Side-chain variants of a minibinder against NifB

The target is the FeMo cofactor biosynthesis protein NifB from Bacillota, possibly a single domain of it: MRIAFATLGQDRIDAHFGEAPAFATYDVTPDNVRFIGMIYLPEQFAEDDKVESRAEMLRECAVVYCTQIGGPAAARLIQQNIHPLKVSEGTSIEGELQRFQTMLKGNPPPWLRKRLAEERESNDKQGG

The starting binder is: SKKQKEKEKLSIKLEKEIKKLAKIILADDKFIKNSPKGSKEALEAKKIYDKNSKILDKLWGELYTGWFYNPN

A model of the two together, with the target as the first chain:
Amino acid sequence: MRIAFATLGQDRIDAHFGEAPAFATYDVTPDNVRFIGMIYLPEQFAEDDKVESRAEMLRECAVVYCTQIGGPAAARLIQQNIHPLKVSEGTSIEGELQRFQTMLKGNPPPWLRKRLAEERESNDKQGG
Amino acid sequence: SKKQKEKEKLSIKLEKEIKKLAKIILADDKFIKNSPKGSKEALEAKKIYDKNSKILDKLWGELYTGWFYNPN
Repeated sequence: MRIAFATLGQDRIDAHFGEAPAFATYDVTPDNVRFIGMIYLPEQFAEDDKVESRAEMLRECAVVYCTQIGGPAAARLIQQNIHPLKVSEGTSIEGELQRFQTMLKGNPPPWLRKRLAEERESNDKQGG
Repeated sequence: SKKQKEKEKLSIKLEKEIKKLAKIILADDKFIKNSPKGSKEALEAKKIYDKNSKILDKLWGELYTGWFYNPN
């Protein structure tokens, strides 16, 4: 599943969702972590357009880590089945990736289990 | 375990409530943006919108922070 991290361009989660200059994206499974790339966001849009643009650019992500997010932005992401997670500023991206993998191996929440099942089914068809 | 099954039931219920609340918040946001500035109806909707945004933040935080950092 795809995960995004709001970042100032370093290996840390250190940006507000609406103000982040970039999102680092990864594909994460219980057994593998793969860096996908950086999503860079234009600075020239109005604040309302920033939320809409960010939600659209992150539409394939299951989870978005950030330090803060406003209620309306969180509501928009939730409606798109994108789950915002707030963490302390400066939290390590590598550390959270390992924690996420541990959670996937253990007992993930029901919405994640559903998403993992859908991804496994897609992989079986592709492999089969 | 019984404790894990109860946590899962609560998670499903809260996620359903959170999605319902998010839909309401987005509808109110649209209504406010399309209303004349300072109208009585827009001001009342803004109060509800602000209240619901705070509730969403609390429920979302409790659901996902607790689950991700205390999964058992």

All structures and binding outcomes described here are computational predictions, not measurements.

The first variant, E8K+S11R, alters the binder's first helix, where E8 forms a salt bridge with target R113 and S11 rests on target P110. The prediction is a setback relative to the start. No reliable bound arrangement emerges, plausibly because two new positive charges near R113 turn attraction into repulsion.

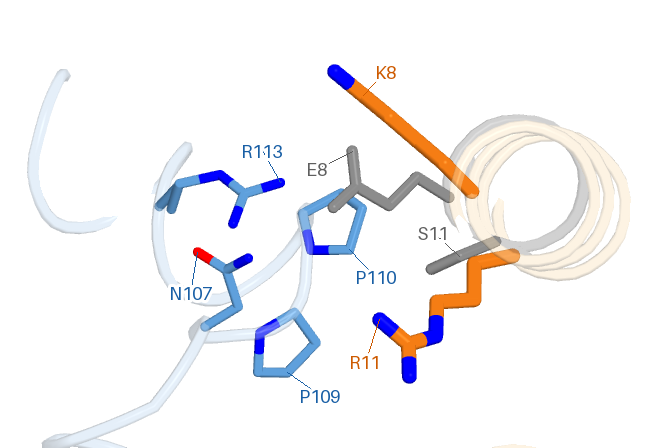
E8K+S11R near target N107, P109, P110 and R113, with old side chains gray, new ones orange and target residues blue. Dashes in these pictures mark polar contacts in a single prediction; a bond that most other predictions lack is treated as absent in the text.

E8P+F68R replaces the same glutamate along with second-helix F68, which lies against target L85, F100, M103 and W111. Introducing the pair is expected to lower binding, and the binder cannot be placed with confidence. Proline may disturb the helix while removing the salt bridge, and arginine may be costly to bury among hydrophobic residues.

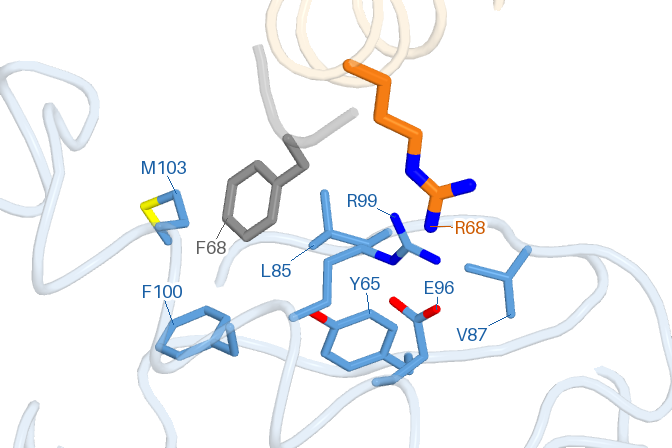
F68R, laid onto the earlier pose, near target L85, F100 and M103.

In L56Y+Y64F, the original leucine touches target A75 and I78, while the original tyrosine contacts target H83 and W111, hydrogen bonding to the latter. This is probably a worse binder. Its placement is uncertain, so crowding at position 56 and loss of the hydroxyl at 64 both remain possible causes.

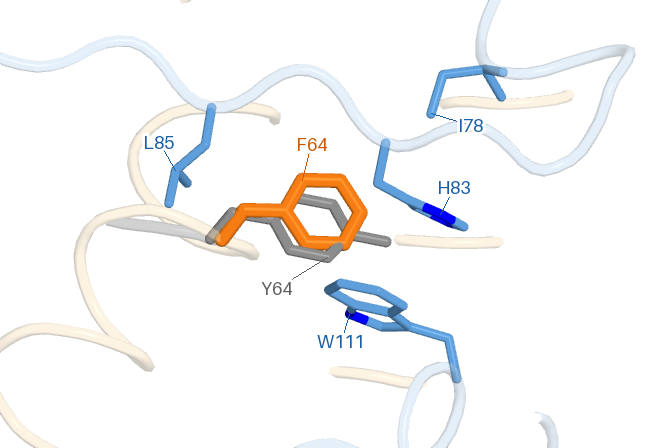
Y64F beside target I78, H83, L85 and W111.

S11A+K33R changes the serine on target P110 and a lysine that pairs with target D48 but lies near the like charge of target R76. The model estimates essentially unchanged binding. A11 keeps the proline contact, whereas R33 loses the salt bridge and stays near R76, suggesting that neither the serine hydroxyl nor that bridge is essential.

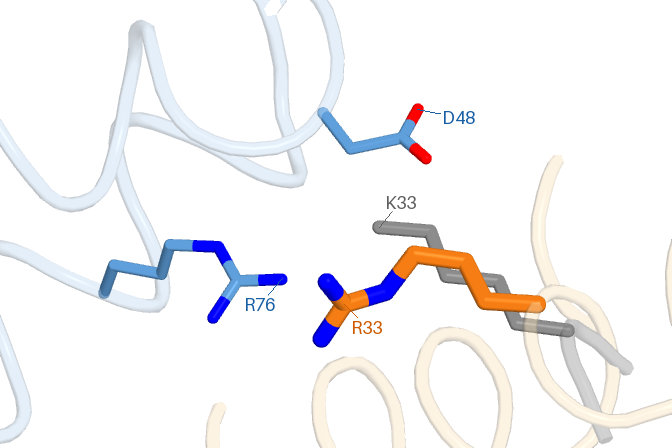
K33R with target D48 and R76.

L56I moves the branch point of the second-helix side chain that meets target A75 and I78. Following this swap, the target is predicted to be bound about as well as by the start, which remains the current lead. I56 touches target G71 instead, perhaps trading one modest contact for another.

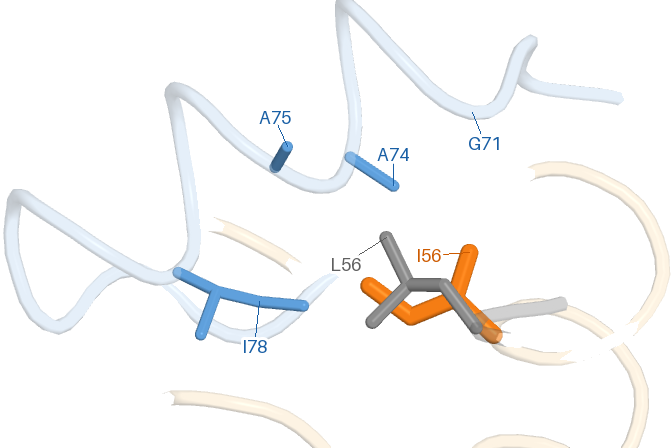
L56I near target G71, A74, A75 and I78.

A22Y+W67I involves both helices. Binder A22 sits against target A75 and Q79, while W67 covers target P108, P109 and P110 and hydrogen bonds to the backbone of target N107. The predicted result is a large setback, with no dependable complex. Tyrosine may not fit where alanine did, and isoleucine offers the prolines no flat ring, but the two effects cannot be separated.

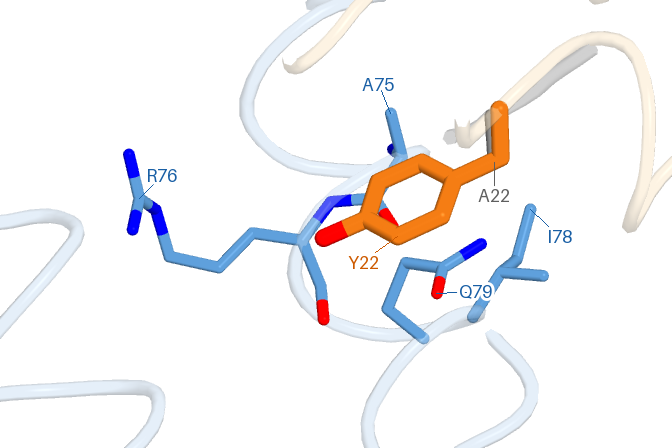
A22Y, laid onto the earlier pose, beside target A75, R76, I78 and Q79.

Y49L+F68I makes two second-helix aromatics aliphatic: Y49, on target P72, and F68, on the target's hydrophobic patch around L85 and F100. Introducing both is predicted to raise binding greatly, and this variant becomes the current lead. L49 keeps P72, I68 meets target L85, R99 and F100, and binder I25 and D29 now reach P72 too. Smaller side chains may let the helices settle closer, although neither swap can be credited alone.

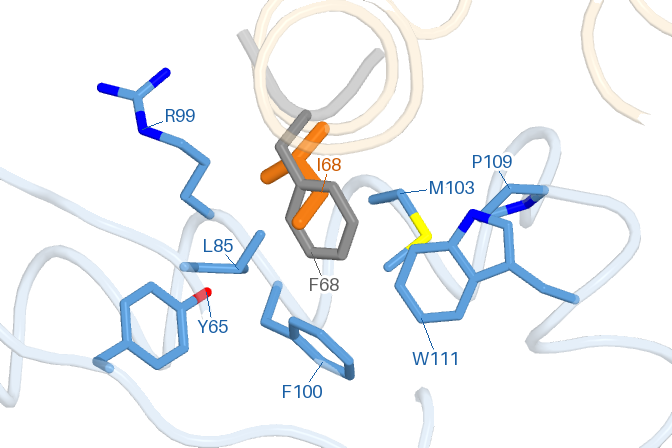
F68I among target L85, R99, F100, M103 and W111.

Y64L+W67F shrinks the tyrosine on target H83 and W111 and the tyrosine's neighbour on the helix face, the tryptophan spanning target N107 to P110. The change is computed to be about neutral and is not kept. L64 contacts target L85 and W111, F67 retains only P109, and binder I68 loses L85. The leucine may offset the smaller ring's reduced reach.

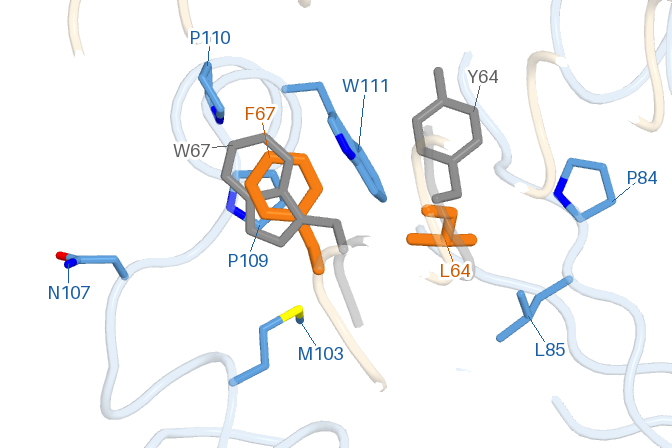
Y64L+W67F near target L85, N107, P109, P110 and W111.

Q4Y replaces a glutamine near the binder's N terminus that hydrogen bonds to target N107. The model estimates no real change in binding, so Q4 stays. Y4 leans on N107 and hydrogen bonds to target R113, so one polar contact appears to substitute for another.

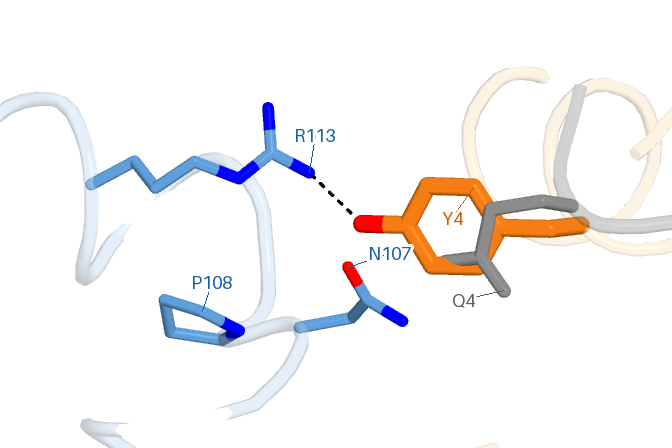
Q4Y with target N107, P108 and R113.

A22Q+L26M alters two first-helix residues that share target A75 and Q79, with A22 also touching target I78 and L26 target R76. Following these swaps, predicted binding is far weaker than the current lead's. Q22 keeps its partners, but M26 loses Q79, and binder K19 and Q4 lose hydrogen bonds to target Q79 and N107, respectively. Some packing is gained elsewhere, which suggests that the longer side chains shift the whole binder.

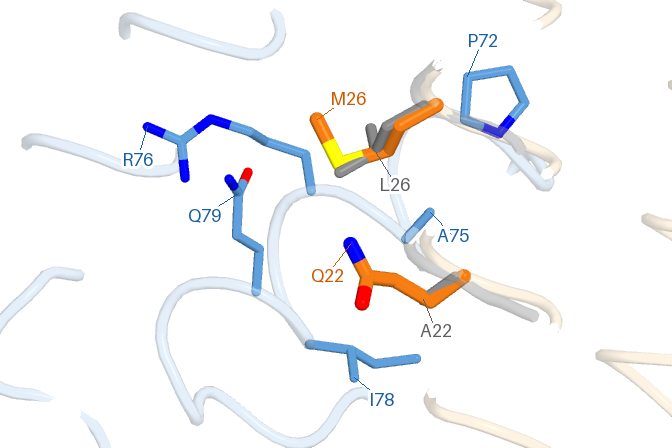
A22Q+L26M against target A75, R76, I78 and Q79.

L26D+D29Q changes that same leucine and the aspartate resting on target P72. The computed outcome is a setback. D26 forms a salt bridge with target R76 and a hydrogen bond to target Q79, and Q29 keeps P72, yet binder K19 and A22 lose their contacts with Q79. The new polar interactions probably do not repay the loss of leucine's nonpolar packing.

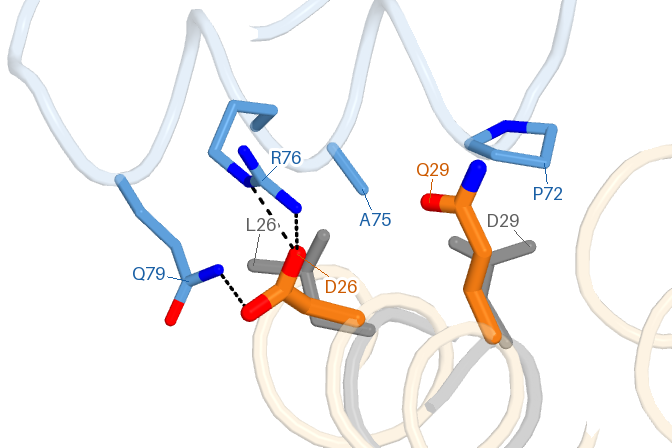
L26D+D29Q near target P72, A75, R76 and Q79.

S53E+L63N concerns two second-helix residues: S53 only grazes target G71 and P72, and L63 has no lasting partner. Introducing them is expected to raise binding, and both swaps join the current lead. E53 lies against G71 and P72, and N63 makes a backbone hydrogen bond with target W111. Binder W60 trades target H83 for I69 and A74, while binder L49 leaves P72. Glutamate may suit the start of the target helix at G71, where backbone amides favor negative charge, though N63 could contribute as much.

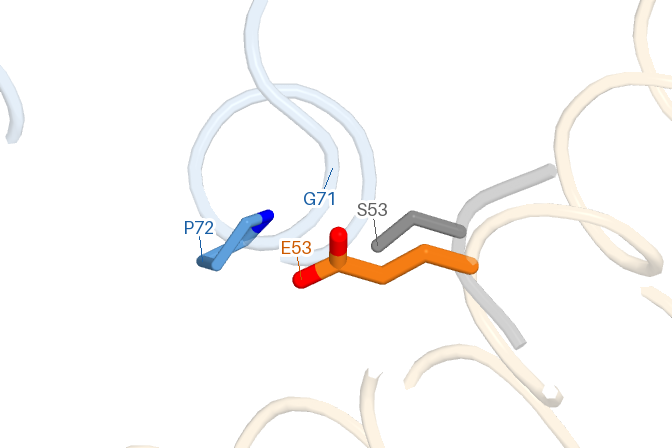
S53E beside target G71 and P72.

E53L+P71V replaces that glutamate and binder P71, a loop residue with a backbone hydrogen bond to target N107. The variant is predicted to be a much worse binder. L53 still touches target G71 and P72, but V71 makes no consistent contact, and binder W60 loses target I69 and A74. Either the missing charge or a looser tail could be responsible.

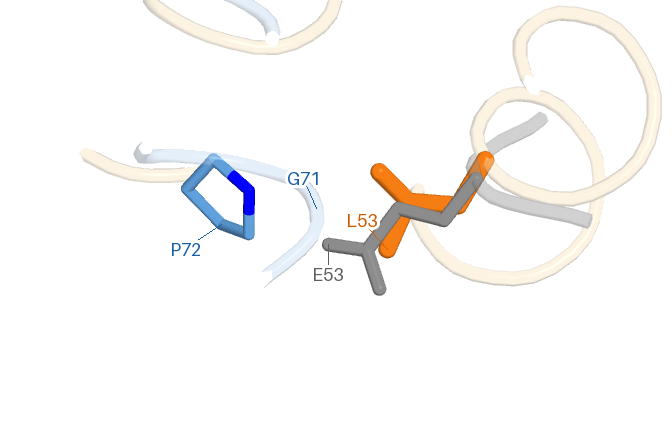
E53L beside target G71 and P72.

W67Y changes only the tryptophan that covers the three target prolines and bonds to the target N107 backbone. The model estimates diminished binding. Y67 keeps P109 and P110 but loses P108 and the hydrogen bond, and binder W60 and P71 also lose hydrogen bonds, despite new contacts elsewhere. The indole seems to fit best here; phenylalanine was tolerated, but it lacks the hydroxyl and came with Y64L.

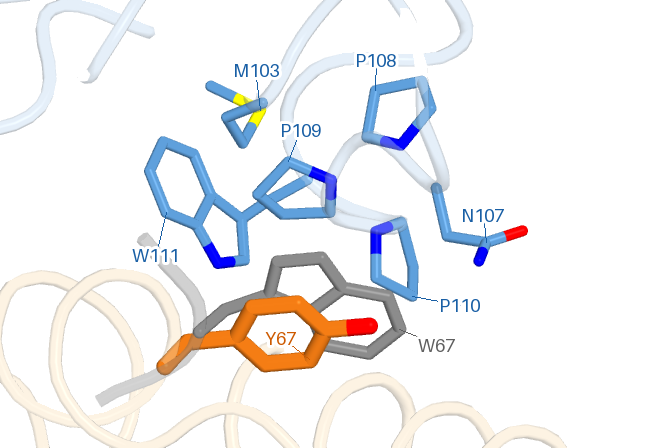
W67Y along target N107, P108, P109 and P110.

W60R replaces a second-helix tryptophan that touches target I69, A74, P84 and K86 and hydrogen bonds to the P84 backbone. Following this swap, the target is predicted to be bound better, and R60 is carried forward. It keeps the hydrogen bond and contacts target A74, I78 and P84. Binder E53 gains a hydrogen bond to the target G71 backbone, and binder E15 and K23 reach target W111 and Q79, respectively. A slimmer, flexible donor may allow closer seating.

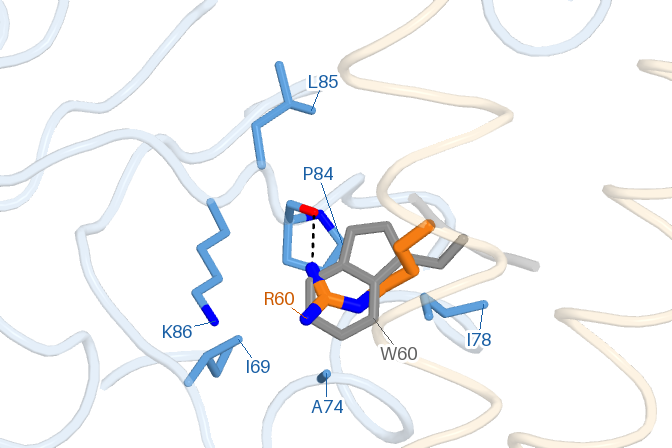
W60R among target I69, A74, I78, P84 and K86.

Q4S+I12Q alters the glutamine bonded to target N107 and the isoleucine lying on target P110. The prediction is a large setback. Neither new residue holds a contact, and the salt bridge from binder E8 to target R113 disappears, as does the packing of binder E15 and K23. The original pair probably helps anchor the first helix.

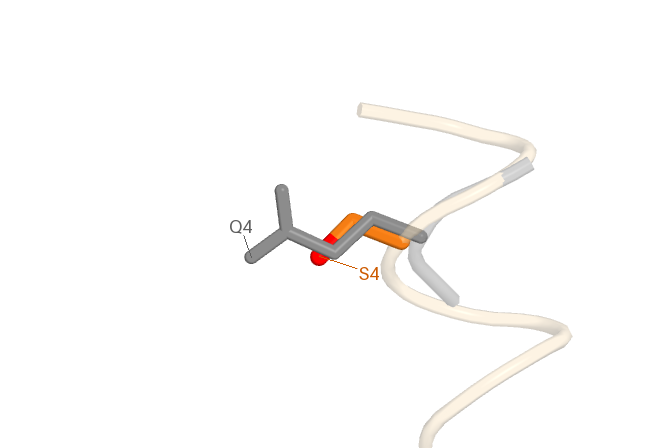
Q4S, with the old binder laid onto the new pose and no target residue close enough to draw.

The best design carries Y49L+S53E+W60R+L63N+F68I and is predicted to bind far better than the start, with a confidently modelled interface: SKKQKEKEKLSIKLEKEIKKLAKIILADDKFIKNSPKGSKEALEAKKILDKNEKILDKLRGENYTGWIYNPN

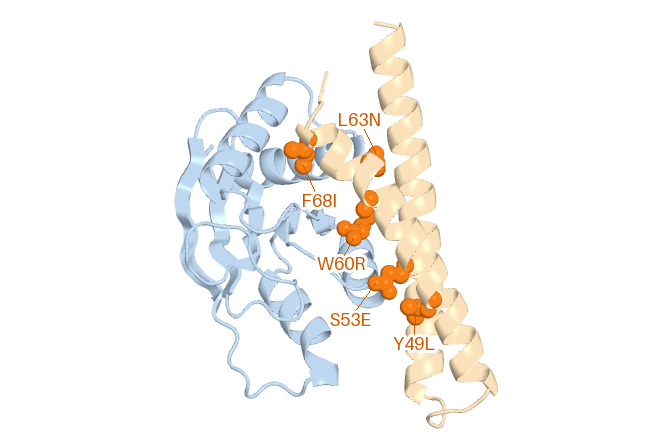
The final complex, with the target pale blue, the binder pale orange and side chains that differ from the start as orange spheres.

The predictions favor a binder that holds the target's proline-rich stretch, N107 to R113, with a long hydrogen-bonding residue at position 4, an acid at 8, a hydrophobic residue at 12, tryptophan at 67 and proline at 71. Against the target helix from G71 to Q79, they favor alanine at 22, aliphatic residues at 25, 26, 49 and 56, and glutamate at 53, which came with asparagine at 63. Arginine at 60 suits the target P84 backbone, and the patch around target L85 and F100 takes tyrosine or leucine at 64 and isoleucine at 68.

They disfavor positive charge near target R113 or in the hydrophobic patch, bulk at binder position 22, and polar replacements at 12 or 26. Most of these preferences rest on paired swaps; only those for arginine over tryptophan at 60 and tryptophan over tyrosine at 67 come from single changes.